# A nanobody against protein-arginine kinase

Two helices and a neighbouring loop, carrying both charged and hydrophobic side chains, form the surface this nanobody covers on the C-terminal phosphagen kinase domain of *Exiguobacterium* protein-arginine kinase. All structures and outcomes here are computed rather than measured, so real binding may differ.

Target sequence: LVVSTRIRLARNVKDTVFSPVLSKEGERQLCDRLEGRLRGLKGFEYLHMRDYDEVTRQALMEKHLISPAVAANEESAVFLSEDETISVLINEEDHLRIQTLLPGYQVKEAFELANQVDALCAESLSYAFDEQLGYLTTCPSNIGTGLRASVMLHLPGLTLTGRISPILRELRKLGYTIRGRYGEGSDAAGRLFQLSNQRTLGSHESQLLADFMEVTEQVIQAERHA

Starting nanobody: EVQLVESGGGVVQPGGSLRLSCAASGFTSGFGLMYWYRQAAGIERELIARINKDDDTYYVDSVKGRFTISRDNSENTMYLQMNSLRAEDTGLYYCAKLGLDSSGYLRTIWGQGTLVTVSS

Predicted complex (target, then binder):
Amino acid sequence: LVVSTRIRLARNVKDTVFSPVLSKEGERQLCDRLEGRLRGLKGFEYLHMRDYDEVTRQALMEKHLISPAVAANEESAVFLSEDETISVLINEEDHLRIQTLLPGYQVKEAFELANQVDALCAESLSYAFDEQLGYLTTCPSNIGTGLRASVMLHLPGLTLTGRISPILRELRKLGYTIRGRYGEGSDAAGRLFQLSNQRTLGSHESQLLADFMEVTEQVIQAERHA
Amino acid sequence: EVQLVESGGGVVQPGGSLRLSCAASGFTSGFGLMYWYRQAAGIERELIARINKDDDTYYVDSVKGRFTISRDNSENTMYLQMNSLRAEDTGLYYCAKLGLDSSGYLRTIWGQGTLVTVSS
């Protein structure tokens, strides 16, 4: 029922303009600076998007190793682990987005892995952080932990009974979303949906993850009831 | 069918205390993730506190340090202890839980609310 788990941590470098405000030359300079500062990430390959053609960038995006925004921006980059479970995106909406992708339902494991990578990055970088607000991000909805947890769910029963839209409305009220695999208005092939948290401010990472897992379990129960 | 019934509201002076209860009926297992919301006149309902199955709690800044959420799984009851009450705490207090309704739809199940009035 749960196909995969993704954890994403959004981080920005202290005293540096957010990526969407940078010029193309500014983005290139940030990519080069972060490559140099993060050379110590053993077992990672650095891929600067300008060095790859559209077909290669599309393939990476379809494997969920980079985002559509990174695939479309020549002056963005990724540090990619050898087993492809970890991607550190550079010049996404934030300077860094550390993401982990594991098969099945592995929320805590994916977070522990992301947290280890985050700690390694923090050895070489000073993150934009406020004692009261937490990690500062381009979009205010990510301020705080910077944590997004997502699971990919196979929901054939809820799909066939037309119950996805009501569930989406209820979950939005509680700080969660469900989306089809290919975004807005699309029914994903194979009845696949991504459930994610939206609320990041004012909570511990452990609380966010435990709450997220309970909501996930309620959606699973609804699917089994359908 | 899960039903939620709030109680414990009333009129209290500023600085006073109240303890709200939220009793679940038609439900035989522990609570899991549950919420307290409040609604002041002319304003949308706002989340004020939540508690999960592991007893992890969250409070919005305006109530942190003054309100305490807790539960008694043997009585299927959640509580909100409200101390140091202020006039701005006046409103209708609701408990809520995500669950399946009688038709099998996943919905937020709300109680009817209990009124708290803080006035001198």
């Amino acid at each position: 029922l749960v196909v995969s788990t993704r954890i994403r941590l959004a981080r920005n470098v202290k005293d540096t303009v957010f990526s969407p405000v940078l010029s193309k030359e500014g983005e290139r300079q940030l990519c080069d600076r972060l490559e140099g500062r993060l050379r110590g990430l053993k077992g990672f390959e650095y891929l600067h998007m300008r060095d790859y053609d559209e077909v290669t960038r599309q393939a990476l995006m379809e494997k969920h190793l980079i985002s559509p925004a990174v695939a479309a921006n020549e002056e963005s980059a990724v540090f990619l682990s050898e087993d492809e479970t970890i991607s550190v995106l550079i010049n996404e909406e934030d300077h860094l987005r550390i993401q982990t992708l594991l098969p099945g339902y592995q929320v805590k494991e994916a977070f522990e892995l992301a947290n280890q990578v985050d700690a390694l990055c923090a050895e070489s970088l000073s993150y934009a952080f406020d004692e009261q607000l937490g990690y500062l991000t381009t979009c205010p909805s990510n301020i705080g932990t910077g944590l997004r947890a997502s699971v990919m769910l196979h929901l054939p029963g809820l799909t066939l009974t037309g119950r996805i839209s009501p569930i989406l409305r209820e979950l939005r009220k509680l700080g969660y979303t469900i989306r089809g695999r290919y975004g807005e208005g699309s029914d994903a092939a194979g009845r696949l949906f991504q459930l994610s948290n939206q609320r990041t401010l004012g909570s511990h990472e452990s609380q966010l993850l435990a709450d997220f897992m309970e909501v996930t379990e309620q959606v699973i129960q609804a699917e089994r009831h359908a | 069918e899960v039903q939620l019934v709030e109680s414990g509201g009333g009129v209290v002076q500023p600085g006073g205390s109240l303890r709200l209860s939220c009793a679940a009926s038609g439900f035989t297992s522990g609570f899991g993730l549950m919420y307290w919301y409040r609604q002041a006149a002319g304003i949308e309902r706002e989340l004020i506190a939540r508690i999960n199955k592991d007893d992890d709690t969250y409070y919005v800044d305006s109530v942190k340090g003054r309100f305490t959420i807790s539960r008694d799984n043997s009585e299927n009851t959640m509580y909100l202890q409200m101390n140091s009450l202020r006039a701005e705490d006046t409103g209708l207090y609701y408990c809520a839980k995500l669950g399946l309704d009688s038709s099998g739809y996943l919905r937020t199940i709300w109680g009817q609310g209990t009124l708290v009035t803080v006035s001198s």

Numbering runs sequentially along each chain, not by an antibody scheme. Each step mutates the running best nanobody.

## The flanks of CDR2 and CDR3

Binder Thr57 makes a backbone hydrogen bond to target Gln207. Which tag fits the prediction for T57K: better, worse or tie?

Better, and it is kept. Lysine makes the same bond, while binder Lys53 loses its salt bridge to target Glu217. These contacts do not explain the gain.

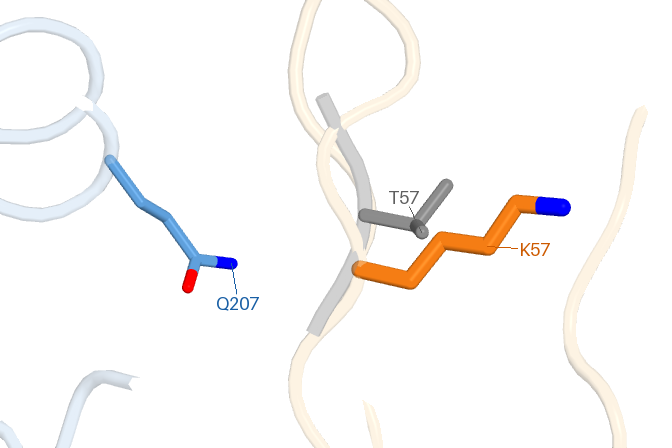
T57K, with the old side chain gray, the new one orange and target Gln207 blue. Here and below, any dashes link polar atoms that lie close in one sampled model; only those that persist from model to model count as bonds in the text.

In CDR3, Thr108 hydrogen-bonds to target Glu170 through both backbone and side chain. Is T108Y worth pursuing for binding?

No, it is predicted to bind far worse. No reliable complex emerges, perhaps because the ring is too bulky for this site.

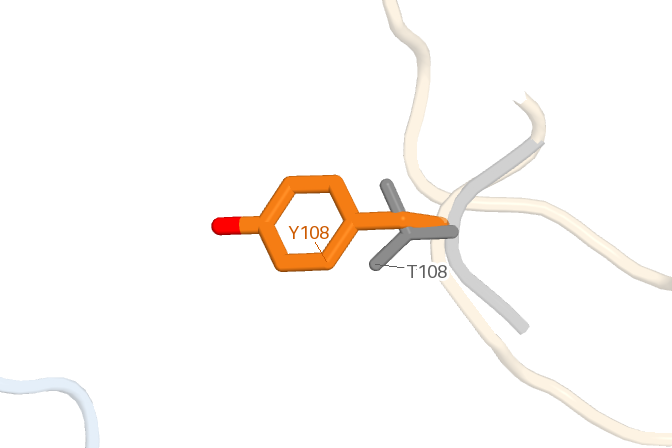
T108Y, with the earlier binder overlaid on the new pose.

Next door, Arg107 only grazes target Glu170. Is R107F expected to bind better than, worse than or the same as the running best?

Far worse. The nanobody's placement becomes uncertain, which so faint an original contact does not explain.

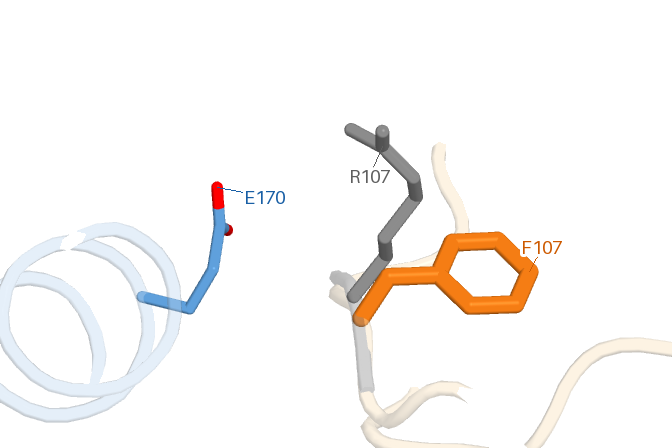
R107F beside target Glu170.

Binder Leu98 rests against target Leu171, Leu174 and Gln218. Does L98Y cost any predicted binding?

Yes, a great deal. There is no dependable binding arrangement, suggesting that this largely hydrophobic patch has room for leucine but not a longer, rigid ring.

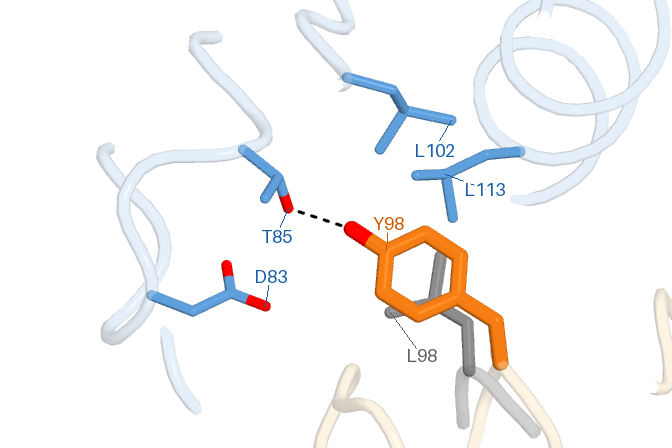
L98Y near target Asp83, Thr85, Leu102 and Leu113, with the earlier binder overlaid on the new pose.

## CDR1, CDR2 and the acidic helix face

In CDR2, Asn52 hydrogen-bonds to target Asp211. Should N52E be tagged better, worse or a tie?

Worse by a wide margin in the prediction, with no trustworthy pose. Glutamate replaces a hydrogen-bond donor with a negative charge that Asp211 probably repels.

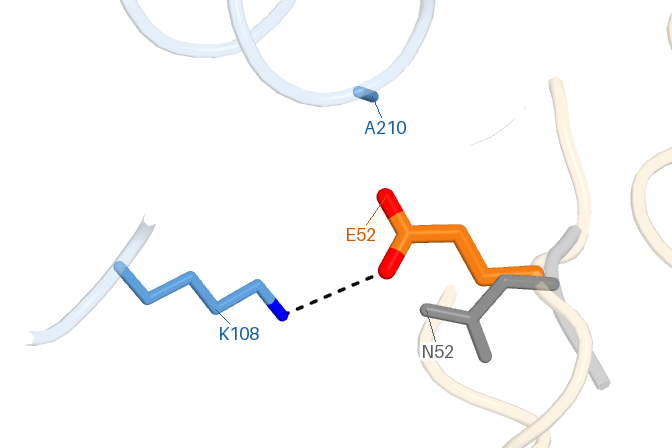
N52E near target Lys108 and Ala210, with the earlier binder overlaid on the new pose.

Binder Lys53 lies against target Glu214 and makes a backbone hydrogen bond to it. Binder Asp56 touches target Gln207, and Gly99 in CDR3 brushes target Gln218. Is K53R/D56M/G99A worth pursuing?

Yes, predicted binding improves, and all three mutations are carried forward. Arg53 keeps the Glu214 contacts and forms a salt bridge with target Glu217. Met56 lies along target Ser206 and Gln207, taking over the backbone bond from binder Lys57, while Ala99 remains peripheral. Binder Tyr58 and Ser103 gain hydrogen bonds to target Leu201 and Arg163, respectively. Charge pairing and broader packing may both help, but no single mutation can be credited.

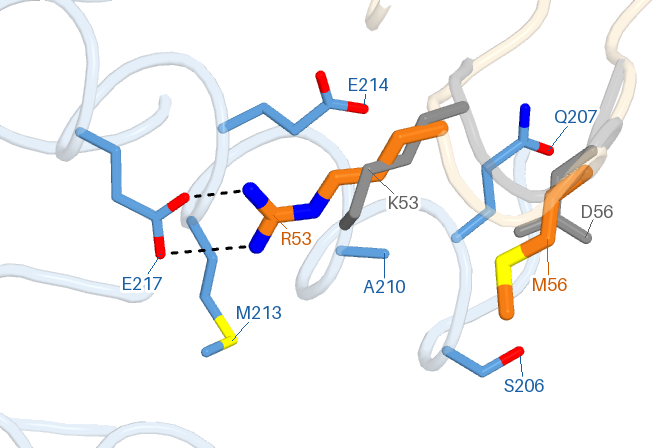
D56M and K53R among target Ser206, Gln207, Glu214 and Glu217.

Gly32 in CDR1 scarcely reaches target Glu214. Is G32R better, worse or the same for modelled binding?

About the same, so glycine stays. Arg32 makes a backbone bond to Glu214 and binder Phe31 settles onto the helix, but binder Arg50 and Tyr58 lose hydrogen bonds to the target loop. The changes may cancel.

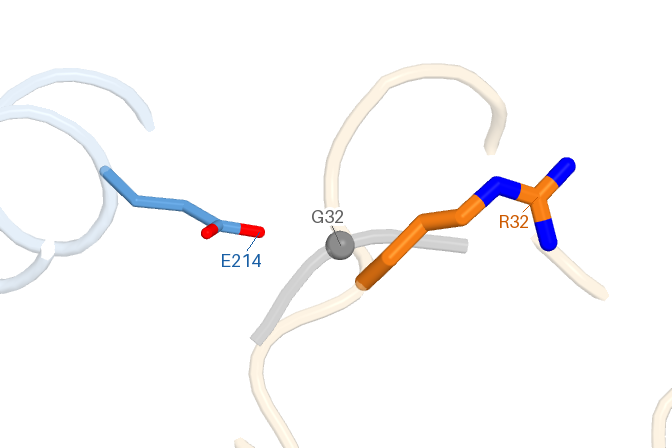
G32R beside target Glu214.

Binder Arg53 engages target Glu214 and Glu217. Does R53N cost anything?

Yes, a little predicted binding. Asparagine keeps the backbone bond but loses the packing and salt bridge, suggesting that a long, positive side chain modestly suits this acidic face.

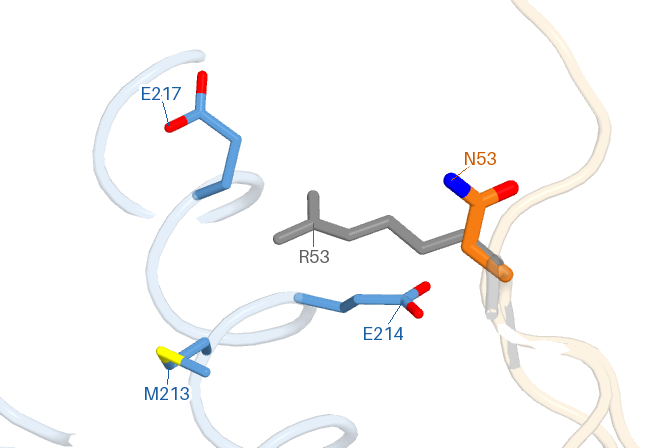
R53N with target Met213, Glu214 and Glu217.

Binder Lys57 now only skims target Gln207. How would you tag the reversal K57T: better, worse or tie?

Roughly a tie in the prediction, so lysine remains. Threonine regains the backbone bond to Gln207 as other contacts shift. With the present neighbours, the choice between these two seems to matter little.

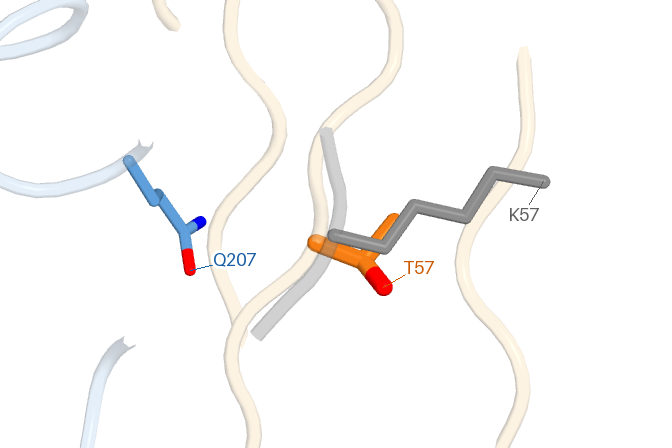
K57T beside target Gln207.

## Around target Glu170, Gly202 and Asp211

Binder Thr108 still holds target Glu170 by backbone and side chain. Is T108N worth pursuing?

Not for binding, which is predicted to be about unchanged, and it is not adopted. Asparagine keeps only the backbone bond, so threonine's hydroxyl appears dispensable.

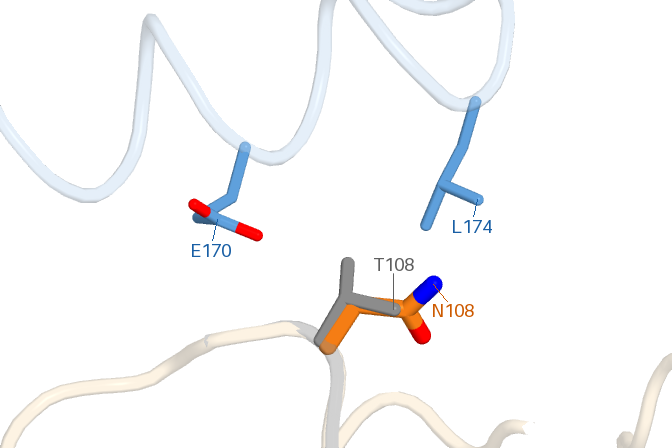
T108N with target Glu170 and Leu174.

Binder Tyr58 covers target Gly202 and Ser203 and hydrogen-bonds to the backbone of Leu201. Is Y58Q better than, worse than or the same as the running best?

Far worse, as computed. Glutamine keeps that bond and touches target Leu201, Gly202 and Gln207, but contacts rearrange elsewhere, with losses at binder Leu33, Arg50 and Leu106 alongside some gains. The flat ring may seat the nanobody on the loop in a way flexible glutamine cannot.

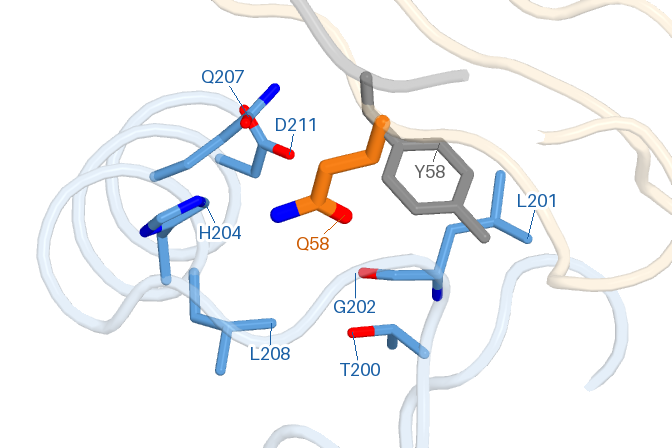
Y58Q among target Thr200, Leu201, Gly202 and Gln207.

Binder Asn52 retains its hydrogen bond to target Asp211. Does N52E cost anything now that Arg53 and Met56 are nearby?

Yes, predicted binding again falls steeply, leaving no credible pose. The repeat supports the idea of repulsion by Asp211.

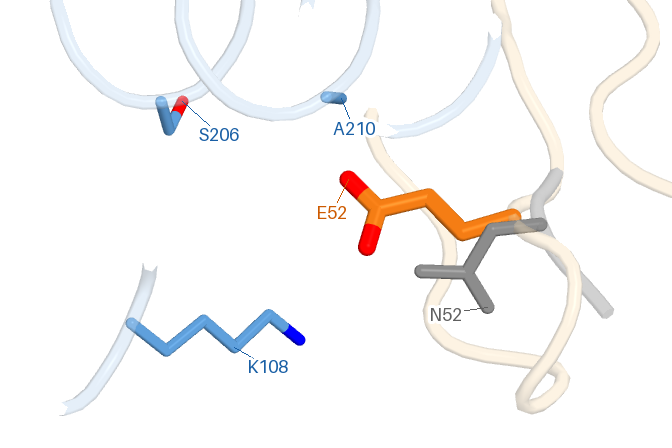
N52E near target Lys108, Ser206 and Ala210, with the earlier binder overlaid on the new pose.

## CDR3 across the two helices

Binder Leu106 nestles among target Ile167, Gln218, Val219 and Ala222. Which tag does L106I earn: better, worse or tie?

Much worse in the prediction, with the binder no longer reliably placed. Isoleucine is just as large but branches nearer the backbone, so this pocket seems to select for shape.

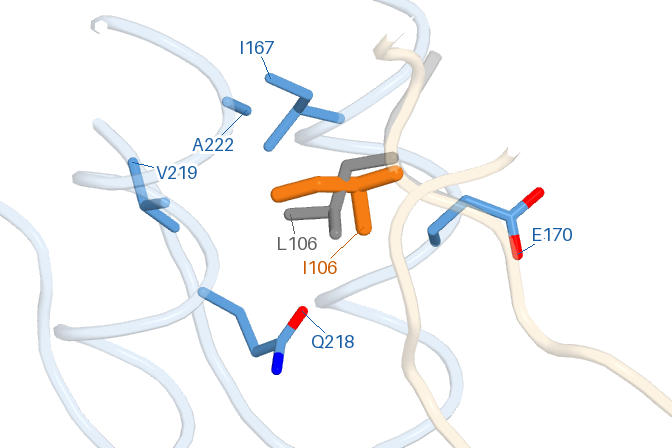
L106I among target Ile167, Gln218, Val219 and Ala222.

With Leu106 still in that pocket between the helices, is L106Q worth pursuing?

No, it is expected to bind far worse, and its pose is also uncertain. Glutamine differs in shape, and burying its polar amide among hydrophobic side chains is probably costly.

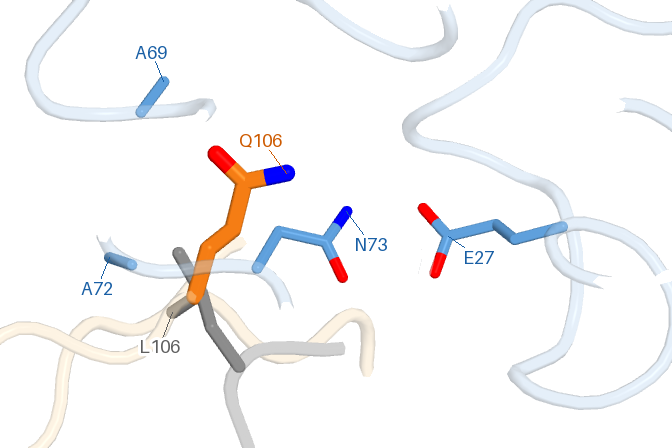
L106Q near target Glu27, Ala69, Ala72 and Asn73, with the earlier binder overlaid on the new pose.

Binder Arg107 now leans on target Glu170. Is R107N better, worse or the same for predicted binding?

Slightly better, and it becomes the running best. Asparagine also rests on Glu170, while binder Tyr58 and Ser103 lose their hydrogen bonds. The contacts offer no clear reason for the gain.

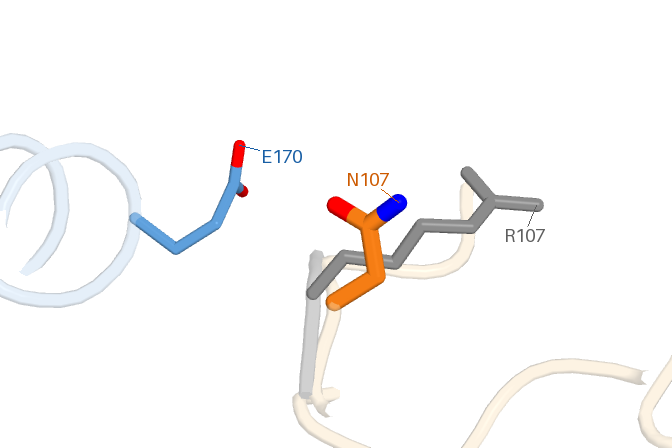
R107N beside target Glu170.

Starting from Asn107 against target Glu170, does N107Y cost anything?

Yes, modelled binding weakens. Tyrosine still touches Glu170, but despite gains elsewhere, binder Leu100 loses target His225 and binder Leu106 loses target Ala222. Together with R107F, this suggests that a ring here unsettles CDR3.

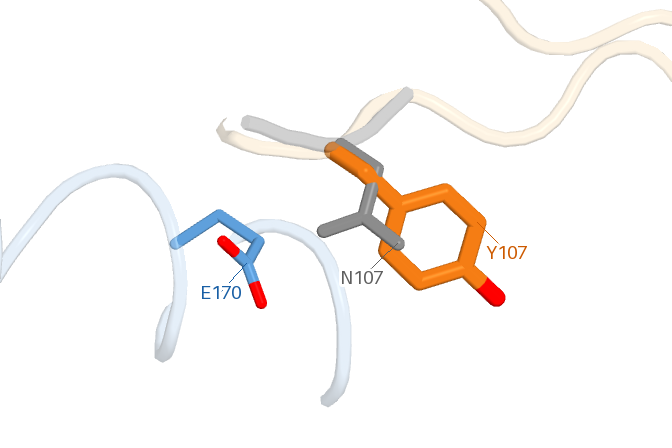
N107Y beside target Glu170.

Binder Ala99 grazes target Gln218, Tyr105 lies against target Arg163, and Thr108 bonds to target Glu170. Is A99H/Y105A/T108N better, worse or a tie?

Worse, by prediction. His99 stays peripheral, Asn108 keeps the backbone and side-chain bonds, and Ala105 hardly reaches Arg163. Losing the tyrosine's packing is a plausible cause, since T108N alone was neutral earlier, but this step does not isolate it.

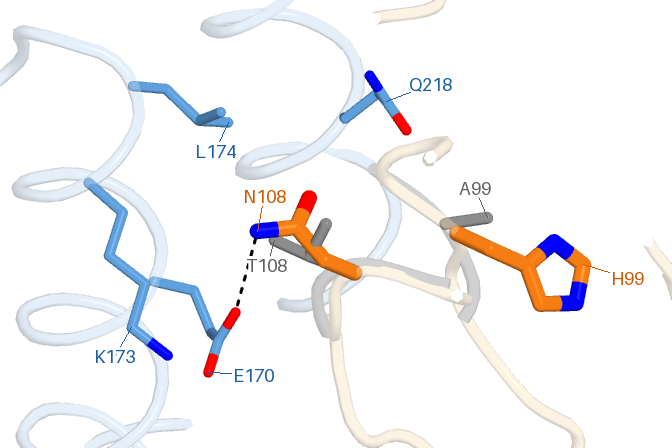
T108N and A99H with target Glu170, Lys173, Leu174 and Gln218.

The hydroxyl and backbone of binder Thr108 remain bonded to target Glu170. Is T108I worth pursuing?

Yes, it is predicted to bind better and is kept. Isoleucine preserves the backbone bond and fits against target Glu170, Lys173 and Leu174. Compact hydrophobic packing seems to offer more here than a polar group, without tyrosine's bulk.

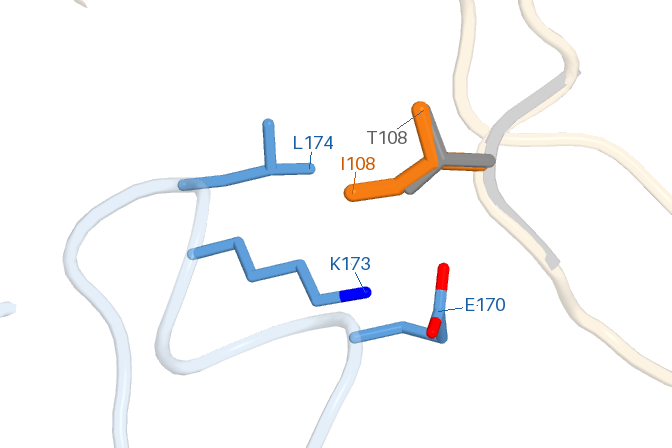
T108I with target Glu170, Lys173 and Leu174.

## The whole interface

The overall best design carries K53R/D56M/T57K/G99A/R107N/T108I. It is predicted to bind far better than the starting nanobody, with a confidently modelled interface.

Final sequence: EVQLVESGGGVVQPGGSLRLSCAASGFTSGFGLMYWYRQAAGIERELIARINRDDMKYYVDSVKGRFTISRDNSENTMYLQMNSLRAEDTGLYYCAKLALDSSGYLNIIWGQGTLVTVSS

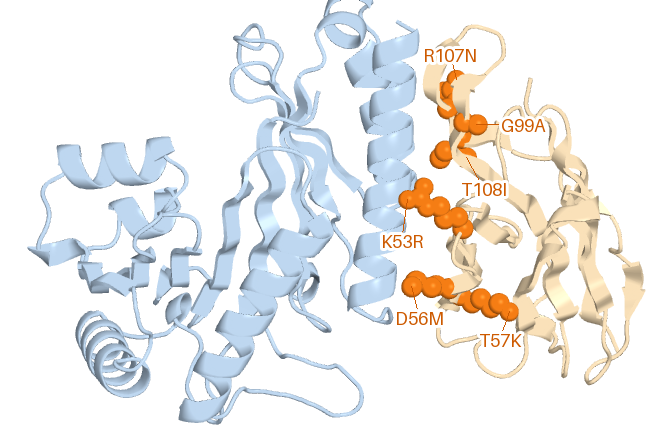
The final complex, with the target pale blue, the binder pale orange and the mutated side chains as orange spheres.

In CDR3, the predictions favor aliphatic side chains of closely fitting shape: Leu106 in the pocket between the helices, Leu98 on target Leu171 and Leu174, and Ile108 beside target Lys173 and Leu174. Asparagine has a slight edge at binder position 107, and Tyr105 may be worth keeping against target Arg163.

In CDR2, they favor hydrogen-bond donors and positive charge facing the acidic helix, with Asn52 and the unmutated Arg50 at target Asp211 and Arg53 at target Glu217. They also favor aromatic Tyr58 over the target loop. Met56 and Ala99 are supported only as part of a combination, and alongside them position 57 accepts lysine or threonine.

The predictions argue against glutamate at binder position 52, glutamine at 58, aromatic rings at 98, 107 or 108, and even a change as mild as isoleucine at 106.